The target is the aromatic-ring-hydroxylating dioxygenase subunit beta from Alphaproteobacteria.

Target sequence: MTKNNRSGDNQSAFGELLFVREVEQFLFYEVGLLDDRRFEDWTDLFTEDGYYWAPAEINQPDPASGVSLFFDDVPMMRIRFARLRHPRVHSQIPPSRTSHSISNVTAKRSGTGDRVEVEARFQMLDYRPGHDQRAFGGKYEYVLSRGDGGRFRIASKKAVIINCDDVHLPVAVPF

Starting minibinder: NYYYDEFSSEDDPIKQILYILMKYYQYMYAKYWFKSKDNGKDPKYEAKKKYYYDLYAIAFNLLYQ

All structures and outcomes here are computed predictions, and none has been confirmed by experiment.

What does F7L, in the binder's first helix, do to the starting design? It is predicted to be harmless, with the ranking about the same. Neither phenylalanine nor leucine keeps a steady contact with the target, so the ring appears to add little. The starting design remains the running best.

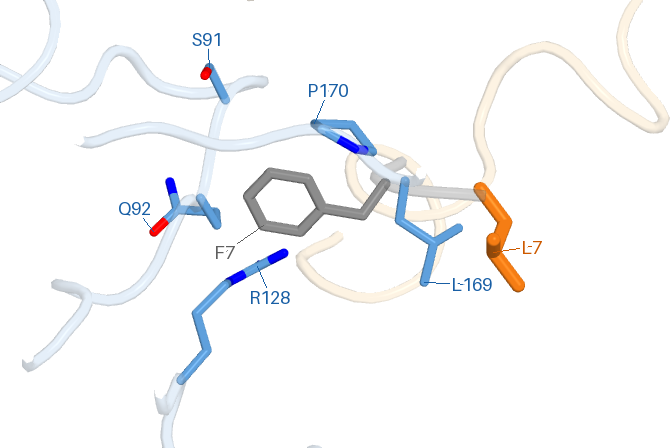
F7L is shown with the old side chain in gray, the new one in orange, and target residues S91, Q92, R128, L169 and P170 in blue. Each close-up shows one of several predicted models, with close polar atoms joined by dashes; a bond that most other predictions lack is treated as absent in the text.

How does E6R/A30L/K31M fare? This design ranks worse and is set aside. Beforehand, binder A30 in helix 2 rests against target P63 and F71, while binder E6 and K31 only graze the target. The mutant cannot be placed with confidence, so its contacts are unknown. Leucine may crowd the space that alanine fills, but the three mutations are not separated here.

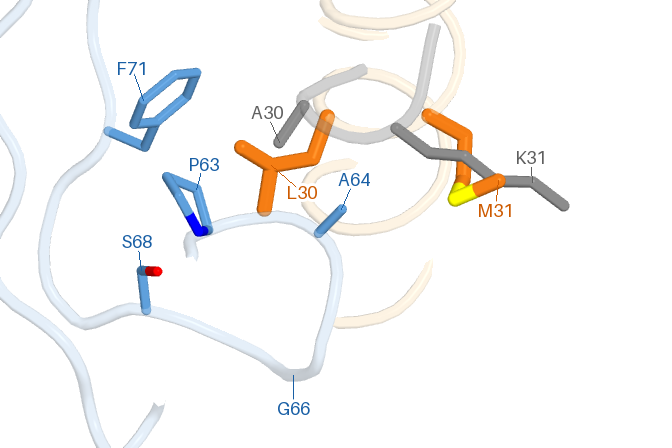
A30L and K31M appear with target P63, A64, G66, S68 and F71.

What happens with Y4W/Y29K? The pair underperforms in silico. In the running best, binder Y4 lies against target H131, and binder Y29 contacts target F71, D73 and M76 while hydrogen bonding to D73. Lysine could in principle pair with that aspartate, but it lacks tyrosine's broad aromatic face. That loss may explain why no reliable pose emerges, although Y4W could also contribute.

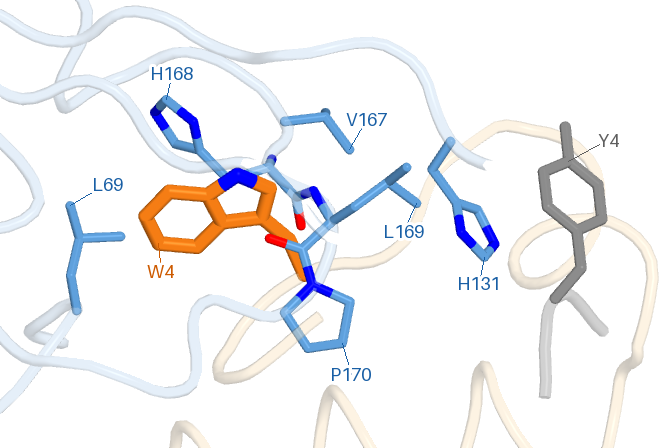
Y4W, laid onto the earlier design's pose, is shown with target L69, H131 and V167 to P170.

Where does F7Y/E10W/Y53D leave the design? It ranks worse, so the starting sequence stays. Binder F7 and E10 have no lasting target contacts, whereas Y53 in helix 3 leans on target M76 and I79. A short, charged aspartate is a poor match for those hydrophobic side chains. Y53D is therefore the likeliest culprit, though it is not tested alone and the mutant's placement is uncertain.

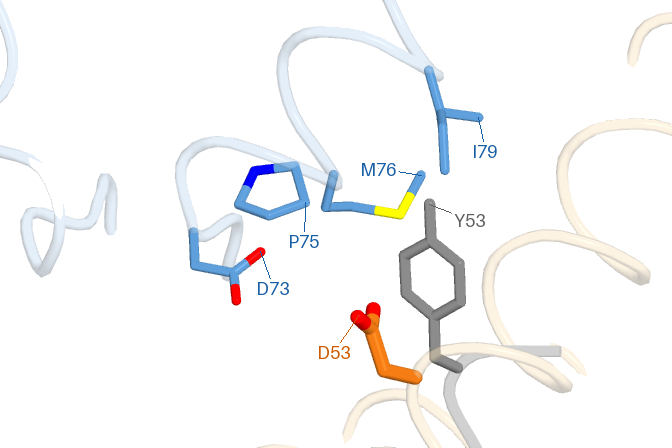
Y53D appears with target D73, P75, M76 and I79.

What is the effect of E6Q/Y56F? The modelled interface improves greatly, and this design becomes the running best. Binder Y56 in helix 3 contacts target M76 and hydrogen bonds to R80; F56 gives up that bond and sits against both M76 and I79. Binder position 6 loses a faint contact with target S91. The pose shifts, and binder Y27 gains packing against target V67. A ring without a hydroxyl plausibly suits the hydrophobic patch better, although the gain belongs to the pair.

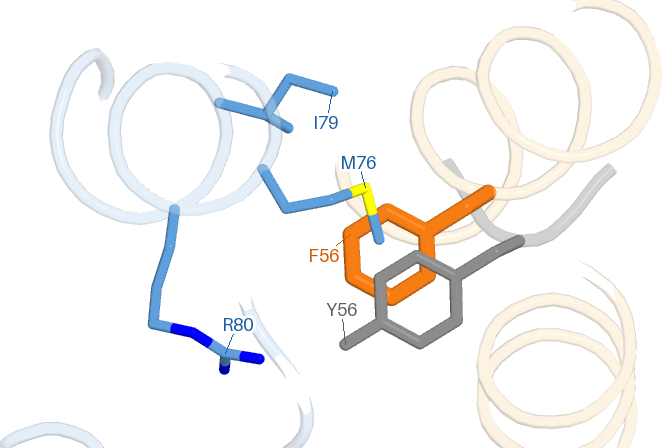
Y56F is shown with target M76, I79 and R80.

How does Y2A/Y3N/F56M compare with this running best? It ranks far worse. Binder Y2 and Y3 lose their light touches on target Q92 and P170, and M56 does not keep the phenylalanine's contacts with target M76 and I79. The binder moves, gaining a salt bridge from its K49 to target D73 but losing, among other contacts, the bond from its K23 to the target's L69 backbone. Position 56 may need a rigid ring as well as hydrophobicity.

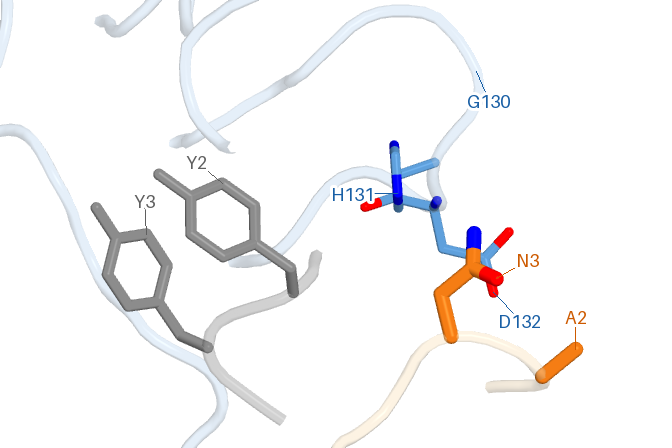
Y3N and Y2A appear with target G130, H131 and D132, with the old binder laid onto the new pose.

What does Y27W do by itself? It is predicted to be helpful and is carried forward. In helix 2, binder Y27 lies on target loop residues G66 and V67. Tryptophan keeps both contacts in a shifted pose, extends to target A64 and hydrogen bonds to its backbone. The larger indole ring offers more surface and an NH donor, a combination that seems to suit a loop with accessible backbone.

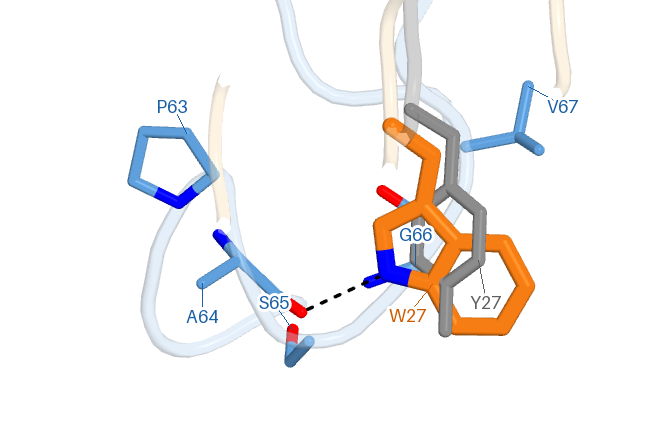
Y27W is shown with target P63, A64, S65, G66 and V67.

And Y64W, near the binder's C terminus? The ranking hardly moves, and the mutation is not kept. Tyrosine only brushes target R83 and S91, whereas tryptophan settles against R83, with a backbone hydrogen bond to it as well. The added contacts bring no predicted gain, and the structure does not reveal why.

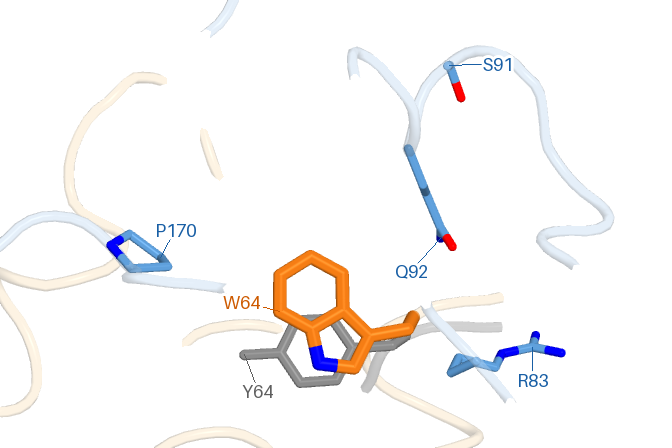
Y64W appears with target R83, S91, Q92 and P170.

What comes of Y4W/A30V/F56Y? The modelled interface deteriorates sharply. Binder V30 still meets target P63 and F71 and adds A64, but the restored Y56 leaves target M76 and I79 and only skims L69 and R80. Binder W4 finds no steady partner. In the shifted pose, binder K23 loses its bond to the target's L69 backbone, and binder W27 no longer lies against target A64. Both the returning hydroxyl and the extra bulk at position 30 could be responsible.

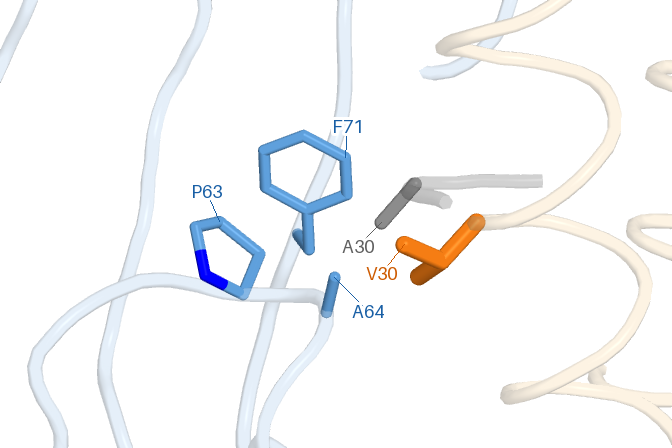
A30V is shown with target P63, A64 and F71.

How does Q6L/Q26M/K31Q perform? It comes out about level with the running best, which stays. Binder Q26 in helix 2 hydrogen bonds to the target's S68 backbone and contacts F71; methionine drops the bond and lies against F70 and F71. Binder Q31 rests on target A64, and L6 makes no steady contact. As the pose shifts, binder K23 loses its bonds to the backbone of target S68 and L69. New packing may roughly offset the lost polar contacts.

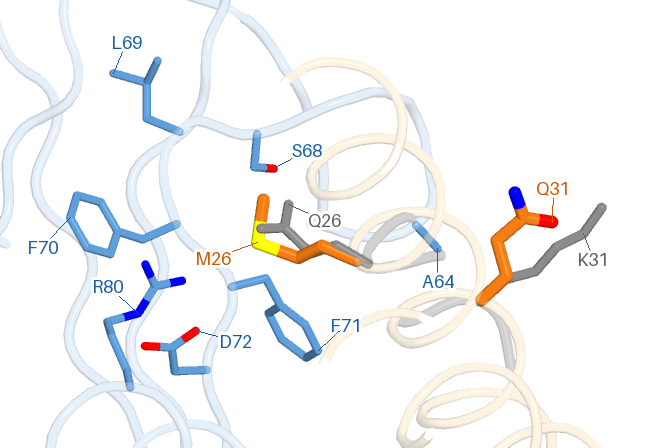
Q26M and K31Q appear with target A64, S68 to D72 and R80.

What happens when A30L is the only mutation? It is predicted to be very harmful. Binder A30 fits its methyl group against target P63 and F71, and with leucine there the complex has no dependable pose. Helix 2 probably approaches the target too closely here to accept a large side chain. This mutation alone could account for the earlier decline with E6R/A30L/K31M.

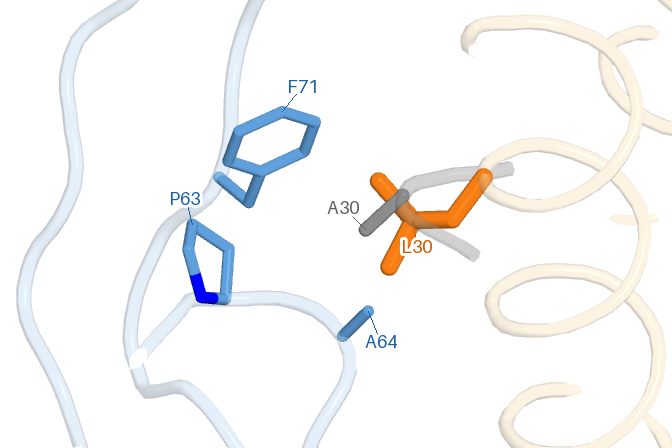
A30L is shown with target P63, A64 and F71.

What about the combination Y29F/A30L? This design also ranks far worse than the running best. Phenylalanine keeps the ring of binder Y29 but removes the hydroxyl that bonds to target D73, and again the binder cannot be placed reliably. Because A30L is so damaging alone, the result says little about the value of that hydroxyl.

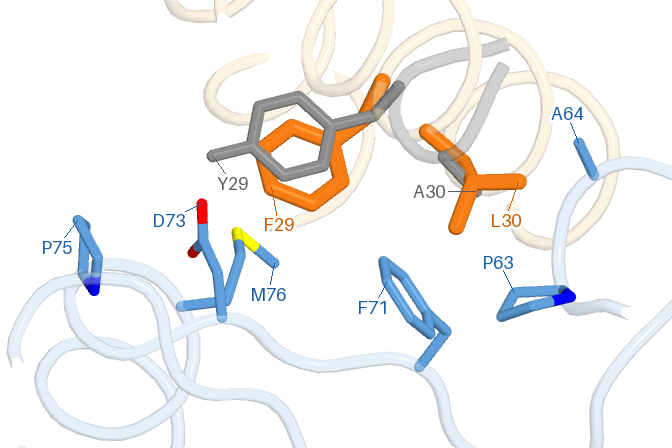
Y29F and A30L appear with target P63, A64, F71, D73, P75 and M76.

Where does D5I/Q26L rank? It roughly ties with the running best and is not adopted. Binder L26 trades the bond to the target's S68 backbone for packing against F70, F71 and M76, while position 5 loses a marginal contact with target P170. The pose shifts: binder Y19, F56 and N61 gain contacts, but K23 loses its bonds to the target backbone and K41 its salt bridge to target D49. As with methionine, a hydrophobic residue at position 26 seems to exchange one set of contacts for another.

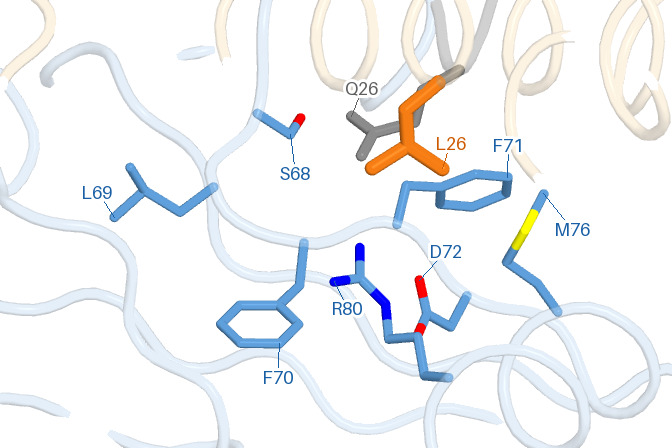
Q26L is shown with target S68 to D72, M76 and R80.

What follows from N1Y/Y4W/W27I? The design underperforms badly in silico. Neither new aromatic residue at the binder's N terminus holds on to the target. Binder I27 still contacts target G66 and V67, but loses tryptophan's packing and hydrogen bond at A64. The pose changes, and binder K23 and F60 lose contacts with target L69 and I79, respectively. Isoleucine is shorter and its side chain has no donor, which likely matters, though it is not isolated here.

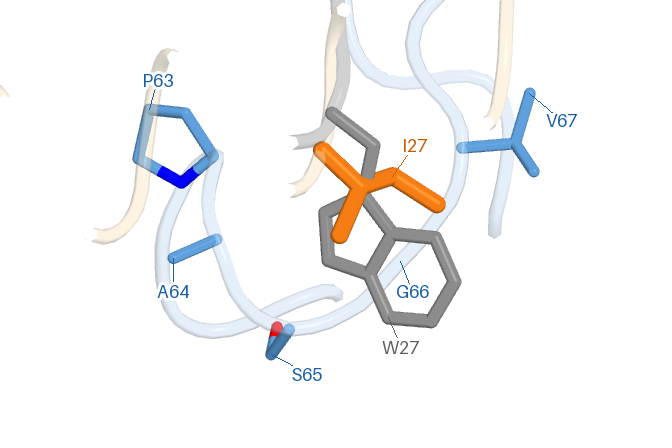
W27I appears with target P63, A64, S65, G66 and V67.

How does the design respond to D5G/F7Y? The modelled interface is essentially unchanged, and the running best stands. Binder G5 grazes target H168, L169 and P170, binder Y7 just reaches H168, and binder W27 adds a contact with target S65. Glycine usually destabilizes helices, so its tolerance here suggests that the interface depends little on this part of helix 1.

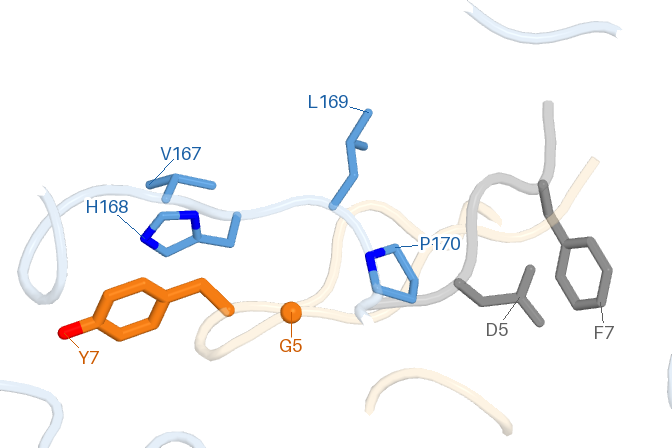
F7Y and D5G are shown with target V167 to P170, with the old binder laid onto the new pose.

What does N1L/Y3K/F60A bring? These mutations are predicted to be strongly harmful. Binder F60 in helix 3 spreads across target I79, R80 and R83, whereas alanine, in a shifted pose, scarcely reaches R83. Binder L1 has no steady contact, and K3 only brushes target A56, E57 and D165. Arginine's long chain and flat tip make good surfaces for an aromatic ring, so losing F60 is the most plausible cause.

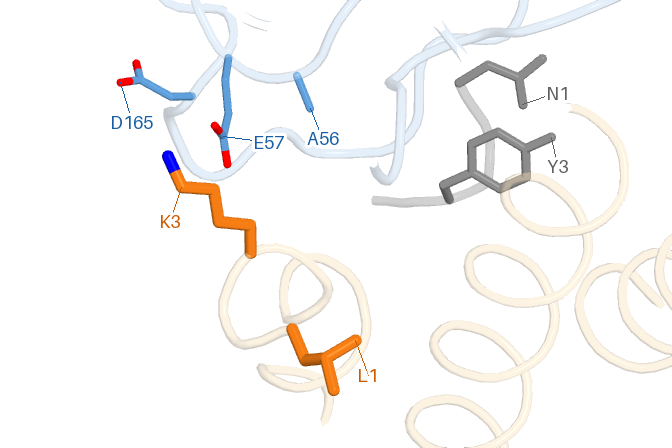
Y3K and N1L appear with target A56, E57 and D165, with the old binder laid onto the new pose.

How does I17E/Q26N/Y53F turn out? It outperforms the running best in silico and replaces it. Binder N26, one methylene shorter than glutamine, hydrogen bonds to the backbone of target F71 instead of S68 and still lies against F71. Binder F53 keeps tyrosine's contacts with target P75, M76 and I79, position 17 stays off the interface, and binder W27 adds target S65. The relocated bond and the less polar ring may both help, but no single mutation can be credited.

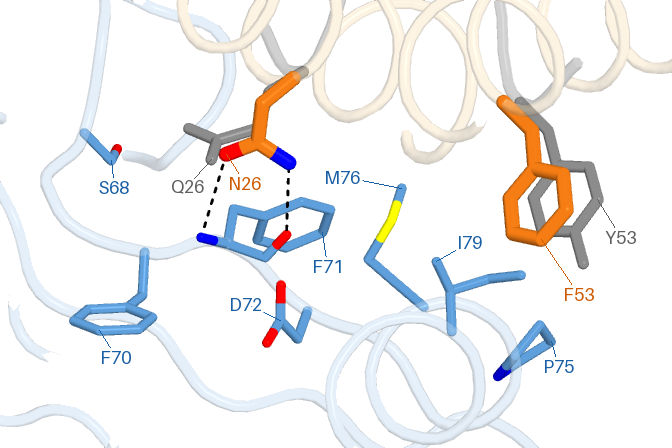
Q26N and Y53F are shown with target S68, F70, F71, D72, P75, M76 and I79.

What is the result of D5K/S8A/S9G? The design ranks about the same and is not carried forward. Binder K5 gains a contact with target V167, and a faint touch on target L169 passes from binder position 9 to position 8. These contacts from helix 1 and the following loop appear too peripheral to matter.

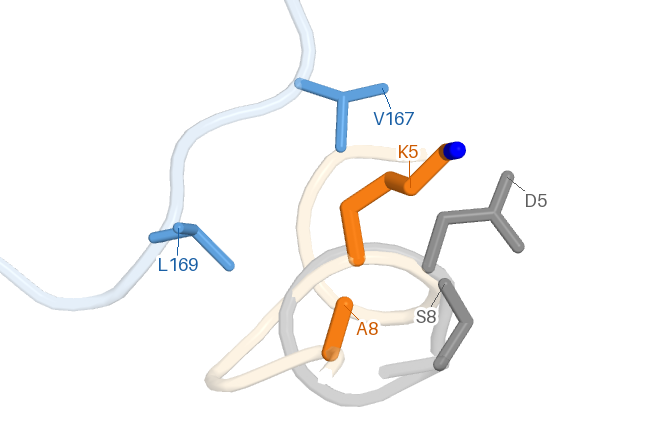
D5K and S8A appear with target V167 and L169.

What does Y4K do? It is predicted to be harmless but brings no gain, so tyrosine stays. Neither side chain makes a steady target contact from this helix 1 position, which probably explains why a ring can give way to a charge with so little effect.

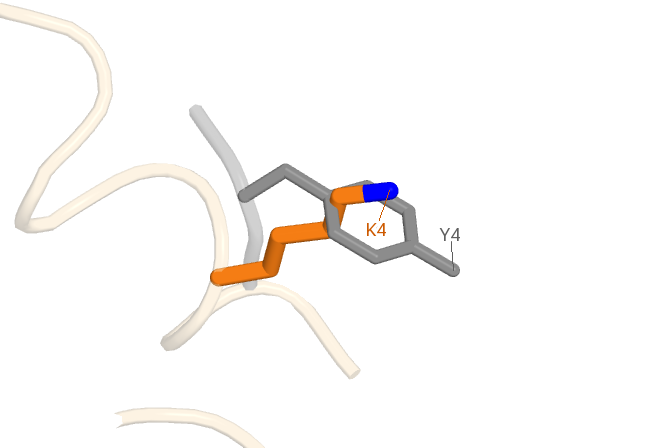
Y4K is shown with no target residue close enough to be drawn.

The best design overall carries E6Q/I17E/Q26N/Y27W/Y53F/Y56F. It ranks far better than the starting design, and its interface is predicted with confidence.

Final sequence: NYYYDQFSSEDDPIKQELYILMKYYNWMYAKYWFKSKDNGKDPKYEAKKKYYFDLFAIAFNLLYQ

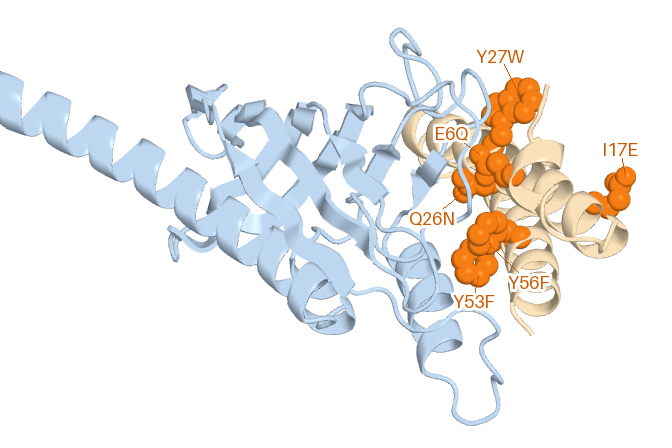
The whole final complex is shown with the target in pale blue, the binder in pale orange and the side chains that differ from the start as orange spheres.

Against this target, the predictions favor a largely aromatic face built from binder helices 2 and 3. In helix 2, they favor tryptophan at position 27 to cover the target loop from A64 to V67 and bond to its backbone, and a small alanine at position 30 against target P63 and F71. Binder K23 and N26 hydrogen bond to the backbone of target L69 and F71; designs with hydrophobic residues at position 26 only draw level. Binder Y29, W33 and F34 surround target F71, and the first two bond to target D73, though none of the three is mutated in isolation.

In helix 3, the favored designs place phenylalanine at positions 53 and 56, on the hydrophobic patch around target M76, and at position 60, against target R80 and R83. These preferences are inferred from combined mutations. Binder A57 and N61 add contacts with target I79 and R83, while helix 1 tolerates varied substitutions.

The clearest thing to avoid is leucine at binder position 30. With less certainty, the predictions also disfavor valine there, a charged residue in place of the ring at 29 or 53, isoleucine at 27, tyrosine or methionine at 56, and alanine at 60.